Mutating an antibody Fv against a KTSC domain protein

The target was a KTSC domain-containing protein from a Candidatus Bathyarchaeota archaeon, and the binder was an antibody Fv, a VH paired with a VL. Every structure and every binding outcome described here was computed, not measured at the bench. Residues were numbered sequentially along each chain, so the numbers do not follow an antibody numbering scheme.

Target sequence: MEKRNKSILPYQLIHVNSEAIKSAEYYYTDYRLRIVFKNNSCYDYEDVPAFMFEGLRTALSKGKFINKYILKGKFNHKYISHESRNN

Starting binder, VH then VL: VH: QVQLVESGGGVVQPGRSLRLSCAASGFTSRKQADHWVRQAPGKGLEWVAVILLINGDKYYTDSVKGRFTISRDNSKNTLYLQMNTLRAEDTAVYYCARSEYNERRRGNVAMDVWGKGTTVTVSS VL: DIQMTQSPSSLSASVGDRVTITCRASQSILKDLNWYQQKPGKAPKLLIYAASNLESGVPSRFSGSGSGTDFTLTISSLQPEDFATYYCQQDFKQPWTFGGGTKVEIK

Computed backbone of the complex, before any changes:
């Protein structure tokens, strides 16, 4: 199954230089933020406003931003298996 | 239904301070954002400031940074704008407004509840 | 900062006309654009959120379209209560910014 074309299904992946977090991936049309942790667990955070991800992109400490705004932000979230991560 | 009522507007000299209040009725949400938006006489709308209820973080338009402080008393369900070092350019009707970025809005933060506004005039 | 340019700044129209107002963002905001209506002496009222979603209670003659940088508000058959000023606003990235407004006047 082909991964979506960036011109049709816009999303953005960033790498996080943090002890706890590897990467974050934001799906603009779904308001969904996918975080991969250093232990390789993956979670989708739901209904995250675009401006929060845009703030994350420009934050001096992306790990601190994610902890303060996303992890403590009380967003509904779901565990994502490795097989499902390419959806 | 949520209603917002601003108060505290008036006529002040440049360099003085003024504190606006916005009393809210109805429920609040952890995913609520409270805004101040102003409109100078005969001009368009300008977003001024926001406070996020989830964590209390505050953001401002550049022209008011360091002079204005947005804050909220959650126990009174009341939003404030402390305006210091006022300038003639701050003359406007000030509206409080509210947005909620929940599942129904799919994360959108459109301002769907507005107060009627309070007028601030800064003149010598 | 993301600048929002509305066109036209004003227009004259008759009841029953189809009215189209455009809004252009200085960079892509995907679909994070809202439309508001403001009548003289009144607070703004949300019409459309996320480019094309009609707010509850807003008549179906209002519609929005567009994505990226170019957005359109359409009133399919103008009614007497629709004479007002219309604003677009982006909520993609802070600071949130409004367009300059489009005043719709009776001809």
């Amino acid at each position: 199954m082909e991964k979506r074309n960036k011109s049709i299904l816009p999303y953005q992946l960033i790498h996080v230089n943090s002890e706890a977090i590897k990467s974050a991936e934001y799906y603009y049309t779904d308001y969904r933020l996918r975080i991969v942790f250093k232990n390789n667990s993956c979670y989708d955070y739901e209904d995250v406003p675009a401006f929060m991800f845009e703030g994350l992109r420009t934050a001096l400490s992306k790990g601190k931003f994610i902890n303060k705004y996303i992890l403590k932000g009380k967003f509904n979230h779901k565990y994502i298996s490795h097989e499902s991560r390419n959806n | 239904q949520v209603q917002l009522v601003e108060s505290g507007g008036g006529v002040v000299q440049p360099g003085r301070s003024l504190r606006l209040s916005c009393a809210a009725s109805g429920f609040t949400s952890r995913k609520q954002a409270d805004h101040w938006v102003r409109q100078a006489p005969g001009k368009g709308l300008e977003w001024v400031a926001v406070i996020l209820l989830i964590n209390g973080d505050k953001y401002y338009t550049d022209s008011v940074k360091g002079r204005f402080t947005i804050s909220r008393d959650n126990s009174k369900n009341t939003l404030y704008l402390q305006m210091n070092t006022l300038r003639a350019e701050d003359t406007a009707v000030y509206y409080c407004a509210r947005s909620e970025y929940n599942e129904r809005r799919r994360g959108n933060v459109a301002m769907d509840v507005w107060g009627k506004g309070t007028t601030v005039t800064v003149s010598s | 900062d993301i600048q929002m340019t509305q066109s036209p700044s004003s227009l004259s129209a008759s009841v029953g006309d189809r009215v189209t107002i455009t809004c252009r963002a200085s960079q892509s905001i995907l679909k994070d654009l809202n439309w508001y209506q403001q009548k003289p002496g009144k607070a703004p009222k949300l019409l459309i959120y996320a480019a094309s979603n009609l707010e509850s209670g807003v008549p179906s003659r209002f519609s929005g379209s567009g994505s990226g940088t170019d957005f359109t508000l359409t009133i399919s058959s103008l009614q007497p209560e629709d004479f007002a000023t219309y604003y677009c606003q982006q909520d993609f990235k802070q600071p949130w910014t409004f367009g300059g407004g489009t005043k719709v006047e009776i001809k």

The site combined a greasy centre with charged surroundings. On the target, Ala50, Phe51, Met52 and Glu54 lay in one helix, and Lys68 and Tyr69 in another. Tyr31 sat on a strand, while Tyr28, Asp30, Asp47, Pro49 and Lys74 came from loops. In the starting model, VH Leu52 and Val109 and VL Trp96 packed against Phe51. VL Phe92 lay against Tyr28, Ala50 and Glu54, and VH Asp57 formed a salt bridge with Lys68. Each round tested two mutations together on the incumbent, the best design so far.

Round 1 combined VH L52I in CDR-H2 with VL F92S in CDR-L3. The verdict on the pair was strongly reduced predicted binding, and the incumbent stayed. Leu52 had packed on target Phe51; Phe92 had covered Tyr28, Ala50 and Glu54 and made a backbone-to-backbone hydrogen bond with Phe51. The model found no trustworthy pose for the variant. Serine is small and polar, so lost hydrophobic cover may have contributed.

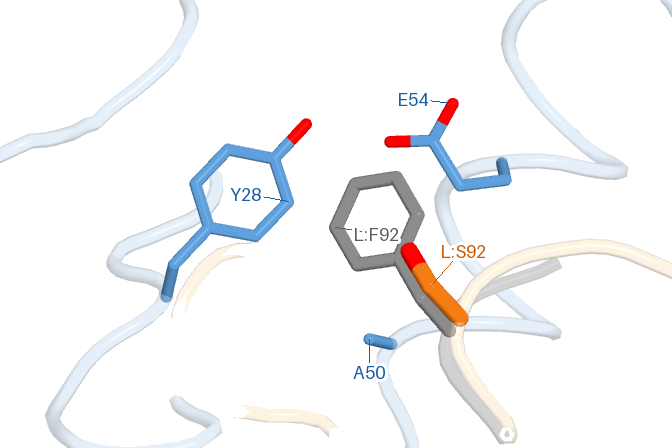
VL F92S laid onto the earlier design's pose, with the old side chain gray, the new one orange and target Tyr28, Ala50 and Glu54 blue. Dashes in these pictures mark polar contacts in a single prediction; the description keeps to bonds found in a majority of the models.

Round 2 placed VH G107S and VH V109I on the binder, both in CDR-H3: predicted binding was far down against the incumbent, which was kept. Gly107 had sat lightly beside target Tyr31, Asp47 and Pro49, and Val109 had packed on Pro49 and Phe51. Both changes added bulk, which this close-fitting loop may not have accommodated. With no reliable pose, the contacts could not confirm that.

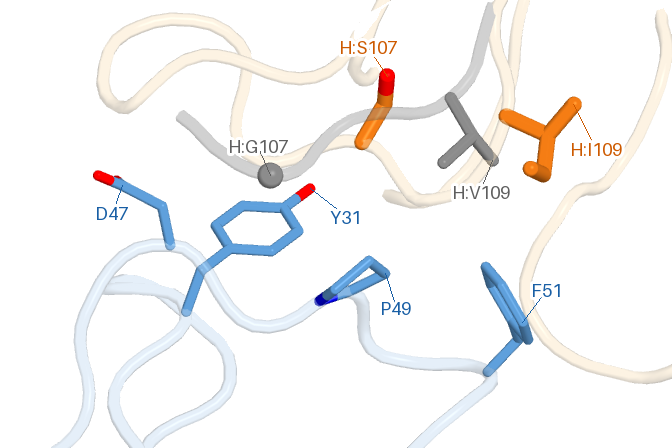
VH G107S and V109I laid onto the earlier design's pose, near target Tyr31, Asp47, Pro49 and Phe51.

Round 3 tried VH R106K in CDR-H3 with VL Q94L in CDR-L3. Given these mutations, the model would expect essentially unaltered binding, so the incumbent stayed. Lys106 kept light contact with target Tyr31 and Asp47 but lost Arg106's brush with Asp30. Leu94 packed on Phe51, where Gln94 had only grazed it. Lysine preserved the positive charge, which may be why the swap was tolerated.

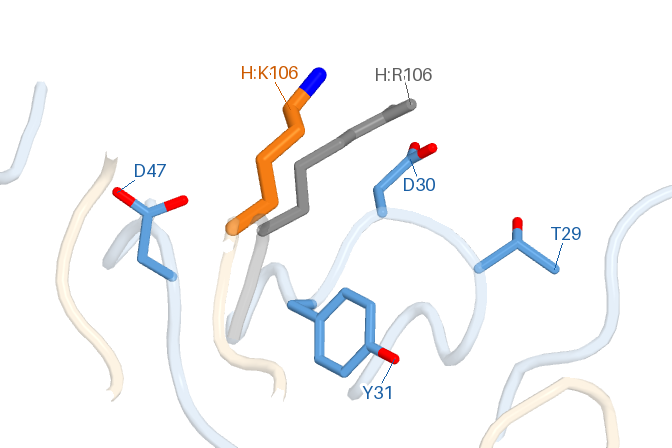
VH R106K beside target Thr29, Asp30, Tyr31 and Asp47.

Round 4 joined VH L52P and VH D57E, both in CDR-H2. The verdict was strongly reduced predicted binding, and the pair was dropped. Leu52 had packed on target Phe51, while Asp57 had paired with Lys68 and hydrogen-bonded to Tyr69. Glutamate kept the negative charge but was longer; proline brought a rigid backbone, a plausible source of trouble in a loop. No dependable pose emerged to show which change mattered.

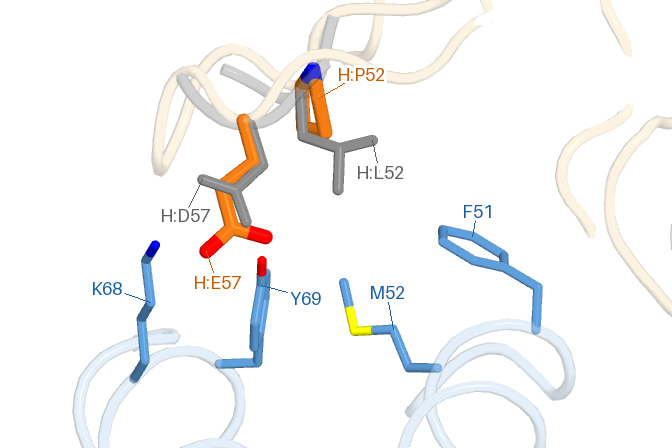
VH L52P and D57E laid onto the earlier design's pose, near target Phe51, Met52, Lys68 and Tyr69.

Round 5 put VH R106K and VL D91Y on the binder: predicted binding was far down against the incumbent, which remained in place. Asp91 in CDR-L3 had only skimmed target Phe51. R106K had been tolerated beside Q94L, so suspicion fell on the much larger tyrosine, though this pair did not isolate it. The variant's pose was too uncertain to interpret.

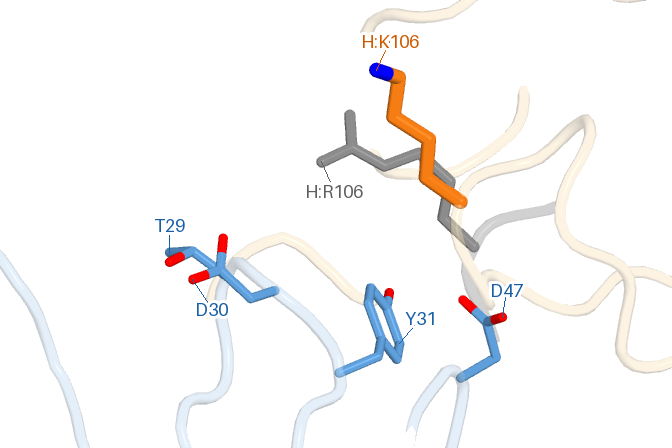
VH R106K laid onto the earlier design's pose, with target Thr29, Asp30, Tyr31 and Asp47.

Round 6 tested VH R106K with its neighbour VH G107L. Given these mutations, the model would expect greatly diminished binding, and the incumbent was retained. Gly107 had no side chain and lay close to target Tyr31, Asp47 and Pro49. A leucine there may have been too bulky, but again the prediction offered no firm pose from which to judge.

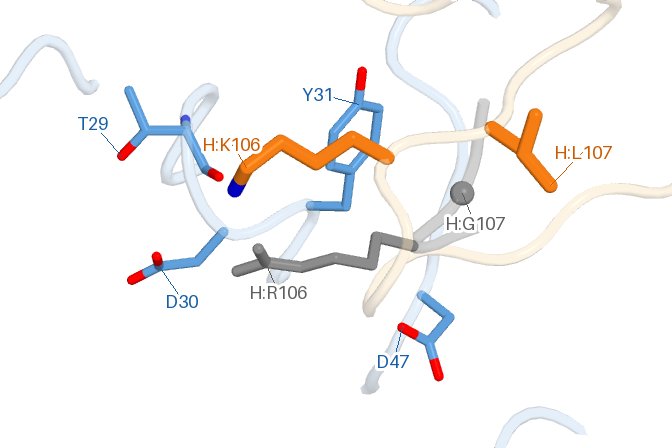
VH R106K and G107L laid onto the earlier design's pose, near target Thr29, Asp30, Tyr31 and Asp47.

Round 7 paired VL Q94L with VL W96F, both in CDR-L3. The verdict was improved predicted binding, and the variant became the incumbent. Leu94 now packed on target Phe51, where Gln94 had barely reached, and Phe96 kept the packing that Trp96 had made on the same residue. One inference is that a greasy residue at 94 and a smaller aromatic at 96 shared Phe51 well.

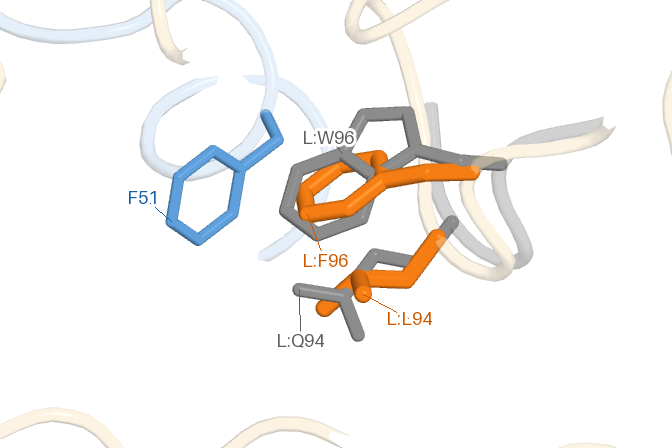
VL Q94L and W96F around target Phe51.

Round 8 brought VH N102L and VL F92M to the binder: predicted binding was far down against the incumbent, which was not replaced. The pose shifted. Met92 held only Glu54 of the target, losing Phe92's packing on Tyr28 and Ala50 and its backbone link to Phe51. Leu102 gained a hydrogen bond from its backbone to Tyr31, but VH Lys31 lost one to the backbone of Lys74. The flexible methionine may have been a poor stand-in for an aromatic ring.

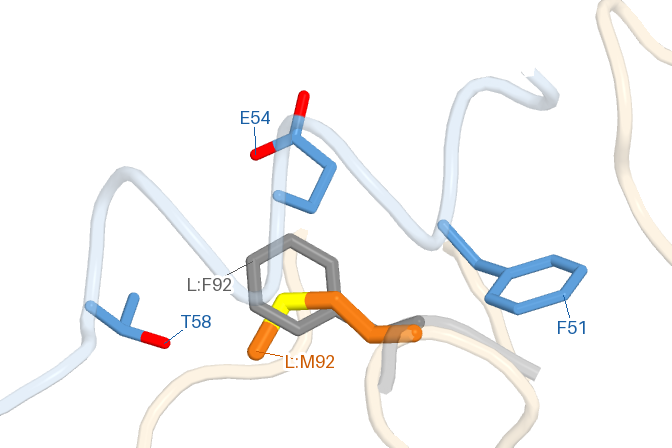
VL F92M with the old binder laid onto the new pose, near target Phe51, Glu54 and Thr58.

Round 9 combined VH L52V with VL F92Y. Given these mutations, the model would expect greatly diminished binding, so the incumbent held. Val52 lost Leu52's packing on target Phe51 and Tyr69, perhaps because its side chain was shorter. Tyr92 kept the backbone bond to Phe51 and gained a hydrogen bond to Glu54, yet gave up packing on Tyr28 and Ala50. VL Asp32 also stopped packing on Tyr31.

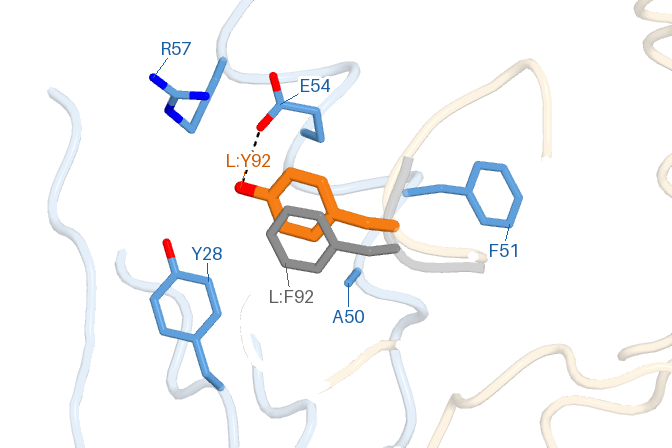
VL F92Y beside target Tyr28, Ala50, Phe51, Glu54 and Arg57.

Round 10 changed two CDR-L1 positions, VL L30V and VL D32N. The verdict was strongly improved predicted binding, and both mutations were carried forward. Val30 still packed on target Tyr28. Asn32 kept the hydrogen bond to Tyr31 while dropping the negative charge and the packing there, which suggests that the charge was not needed. VL Lys93 also gained packing on Glu54. The pair could not say which mutation helped more.

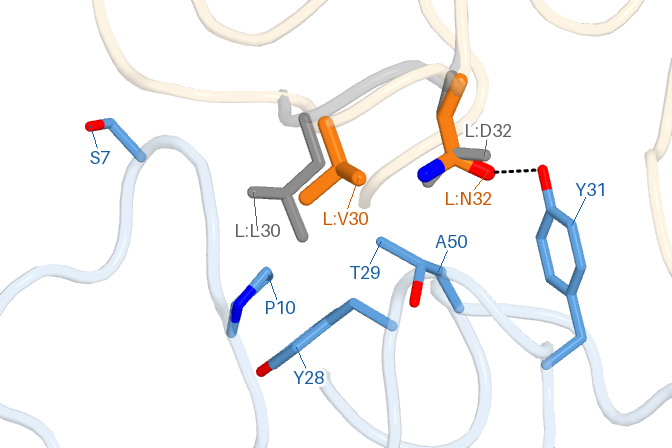
VL L30V and D32N near target Ser7, Pro10, Tyr28, Thr29, Tyr31 and Ala50.

Round 11 set VH A33L in CDR-H1 and VL K31L in CDR-L1 on the binder: predicted binding was up against the incumbent, and the variant took its place. Neither original residue had a steady contact with the target. Leu33 packed on Phe51 and Leu31 on Thr29, so the likely benefit was added hydrophobic contact.

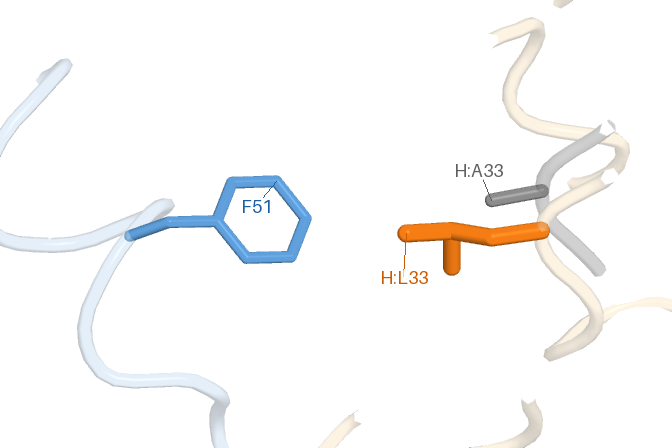
VH A33L beside target Phe51.

Round 12 tried VH D57L with VL D91S. Given these mutations, the model would expect diminished binding, and the incumbent stayed. Leu57 still packed on target Tyr69, but the salt bridge with Lys68 and the hydrogen bond to Tyr69 were gone. An uncharged side chain could not replace that pairing, a reasonable explanation for the drop. Ser91 merely grazed Phe51, as Asp91 had.

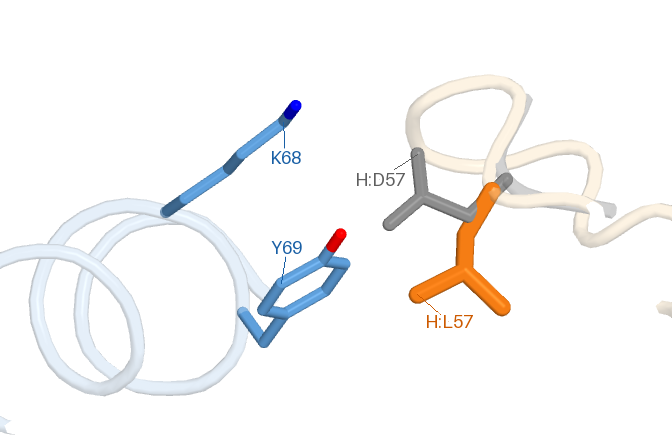
VH D57L beside target Lys68 and Tyr69.

Round 13 returned to CDR-L1 with VL V30I and VL N32Q. The verdict was essentially unchanged predicted binding, so the pair was not adopted. Ile30 packed on target Tyr28 just as Val30 had. Gln32 hydrogen-bonded to and packed on Tyr31, which Asn32 in this incumbent had only brushed. The contacts did not explain why that apparent gain brought no advantage.

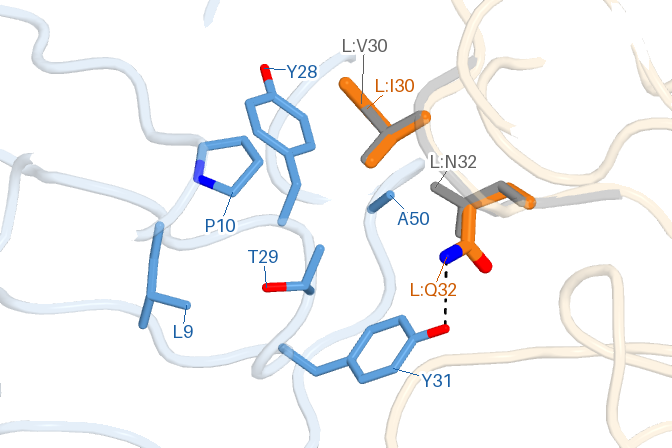
VL V30I and N32Q near target Leu9, Pro10, Tyr28, Thr29, Tyr31 and Ala50.

Round 14 placed VH G107S and VL F92G on the binder: predicted binding was far down against the incumbent, which was kept. Ser107 gained packing on target Tyr31 and Asp47 and a hydrogen bond to Asp47. Gly92, however, had no side chain to pack on Tyr28 and Glu54, and its backbone bond to Phe51 disappeared. The pose moved, and VH Lys31 and Ile54 lost contacts with Lys74. The missing aromatic ring may have outweighed the new polar contact.

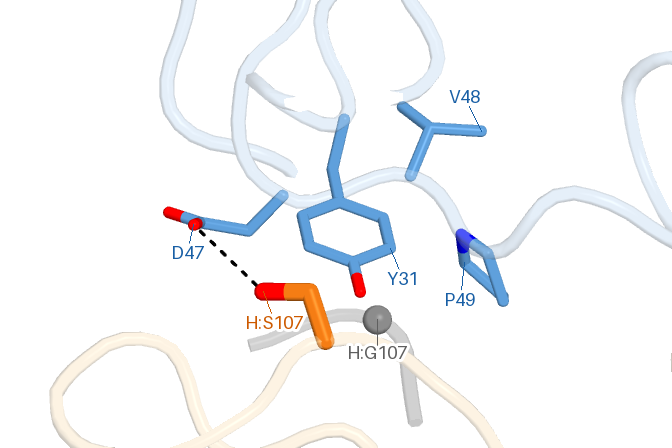
VH G107S beside target Tyr31, Asp47, Val48 and Pro49.

Round 15 joined VH N102G and VH R106K in CDR-H3. Given these mutations, the model would expect nearly unaltered binding, and the incumbent remained. Arg106 had formed a salt bridge with target Asp47 and a hydrogen bond to the backbone of Asp30; Lys106 kept only packing on Tyr31. Gly102 touched Asp47 as lightly as Asn102 had. Evidently those polar contacts were not decisive in the prediction, though the contacts did not show what compensated.

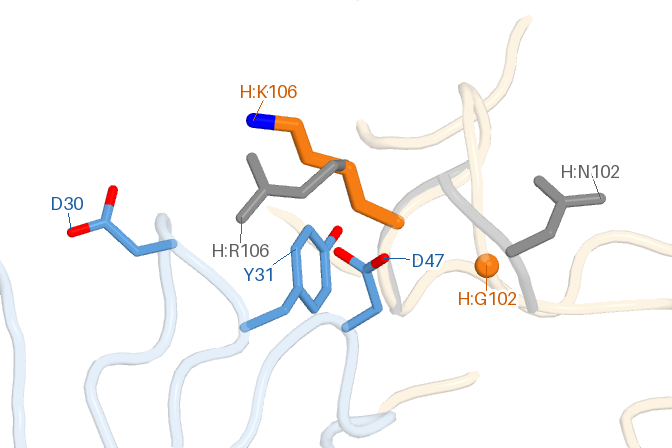
VH N102G and R106K near target Asp30, Tyr31 and Asp47.

Round 16 combined VH Y101F and VH R106G. The verdict was strongly reduced predicted binding, and the incumbent was unchanged. Tyr101 had packed on target Pro49, Met52 and Phe75. Phenylalanine kept the ring but lost the hydroxyl, while glycine removed Arg106's charge and reach altogether. That second loss may have mattered, but without a trustworthy pose the two effects could not be separated.

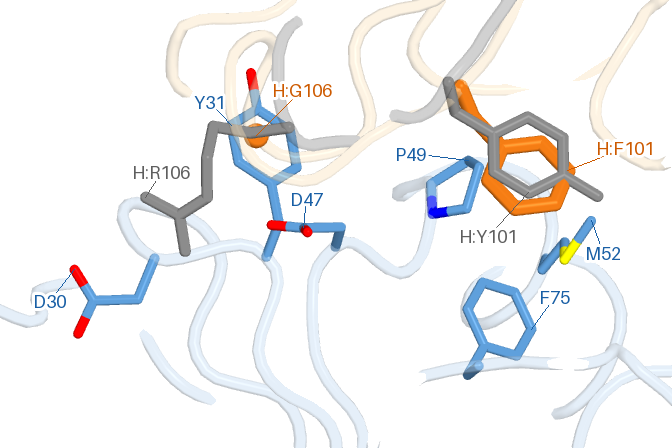
VH Y101F and R106G laid onto the earlier design's pose, near target Asp30, Tyr31, Asp47, Pro49, Met52 and Phe75.

Round 17 put VH N108Y and VL F96P on the binder: predicted binding was far down against the incumbent, which again stayed. Pro96 lost Phe96's packing on target Phe51, and Tyr108 made no steady contact, where Asn108 had touched Tyr31. VH Leu52 also lost its packing on Tyr69. Losing an aromatic ring opposite Phe51 was a plausible contributor.

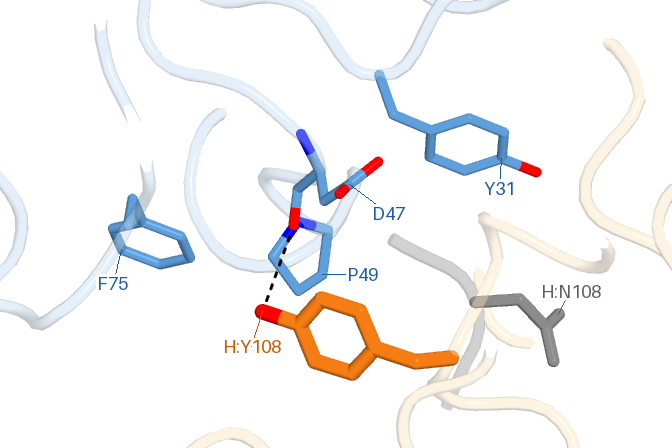
VH N108Y near target Tyr31, Asp47, Pro49 and Phe75.

The overall best was therefore the incumbent from round 11, carrying VH A33L and VL L30V, K31L, D32N, Q94L and W96F. Its binding was predicted to be far better than the starting design's.

Final binder, VH then VL: VH: QVQLVESGGGVVQPGRSLRLSCAASGFTSRKQLDHWVRQAPGKGLEWVAVILLINGDKYYTDSVKGRFTISRDNSKNTLYLQMNTLRAEDTAVYYCARSEYNERRRGNVAMDVWGKGTTVTVSS VL: DIQMTQSPSSLSASVGDRVTITCRASQSIVLNLNWYQQKPGKAPKLLIYAASNLESGVPSRFSGSGSGTDFTLTISSLQPEDFATYYCQQDFKLPFTFGGGTKVEIK

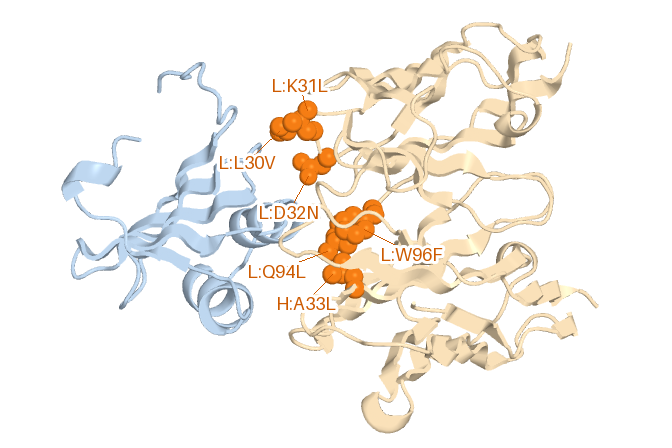
The whole final complex, with the target pale blue, the binder pale orange and the side chains that differ from the start shown as orange spheres.

What did this target want from a binder? The predictions favored a hydrophobic cluster around target Phe51: leucine at VH 33 and 52, valine at VH 109, and leucine and phenylalanine at VL 94 and 96. Isoleucine, valine and proline at VH 52 all appeared in pairs that fell sharply, as did proline at VL 96. At VL 92, phenylalanine was the safest choice, since serine, methionine, tyrosine and glycine each featured in a heavy loss. No partner mutation was tested alone, so these remain strong suspicions.

Around that centre, the predictions favored aspartate at VH 57, facing Lys68 and Tyr69, over glutamate or leucine. They favored glycine at VH 107, where serine and leucine both came with large losses, and tyrosine at VH 101. VH 106 accepted lysine for arginine in two near-neutral pairs, but glycine there accompanied a steep fall. In CDR-L1, a small or medium hydrophobic residue at VL 30 suited Tyr28, a neutral amide at VL 32 suited Tyr31, and leucine at VL 31 reached Thr29. The things to avoid were shaving down the side chains that cover Phe51 and Tyr28, removing the charge opposite Lys68, and adding bulk at VH 107.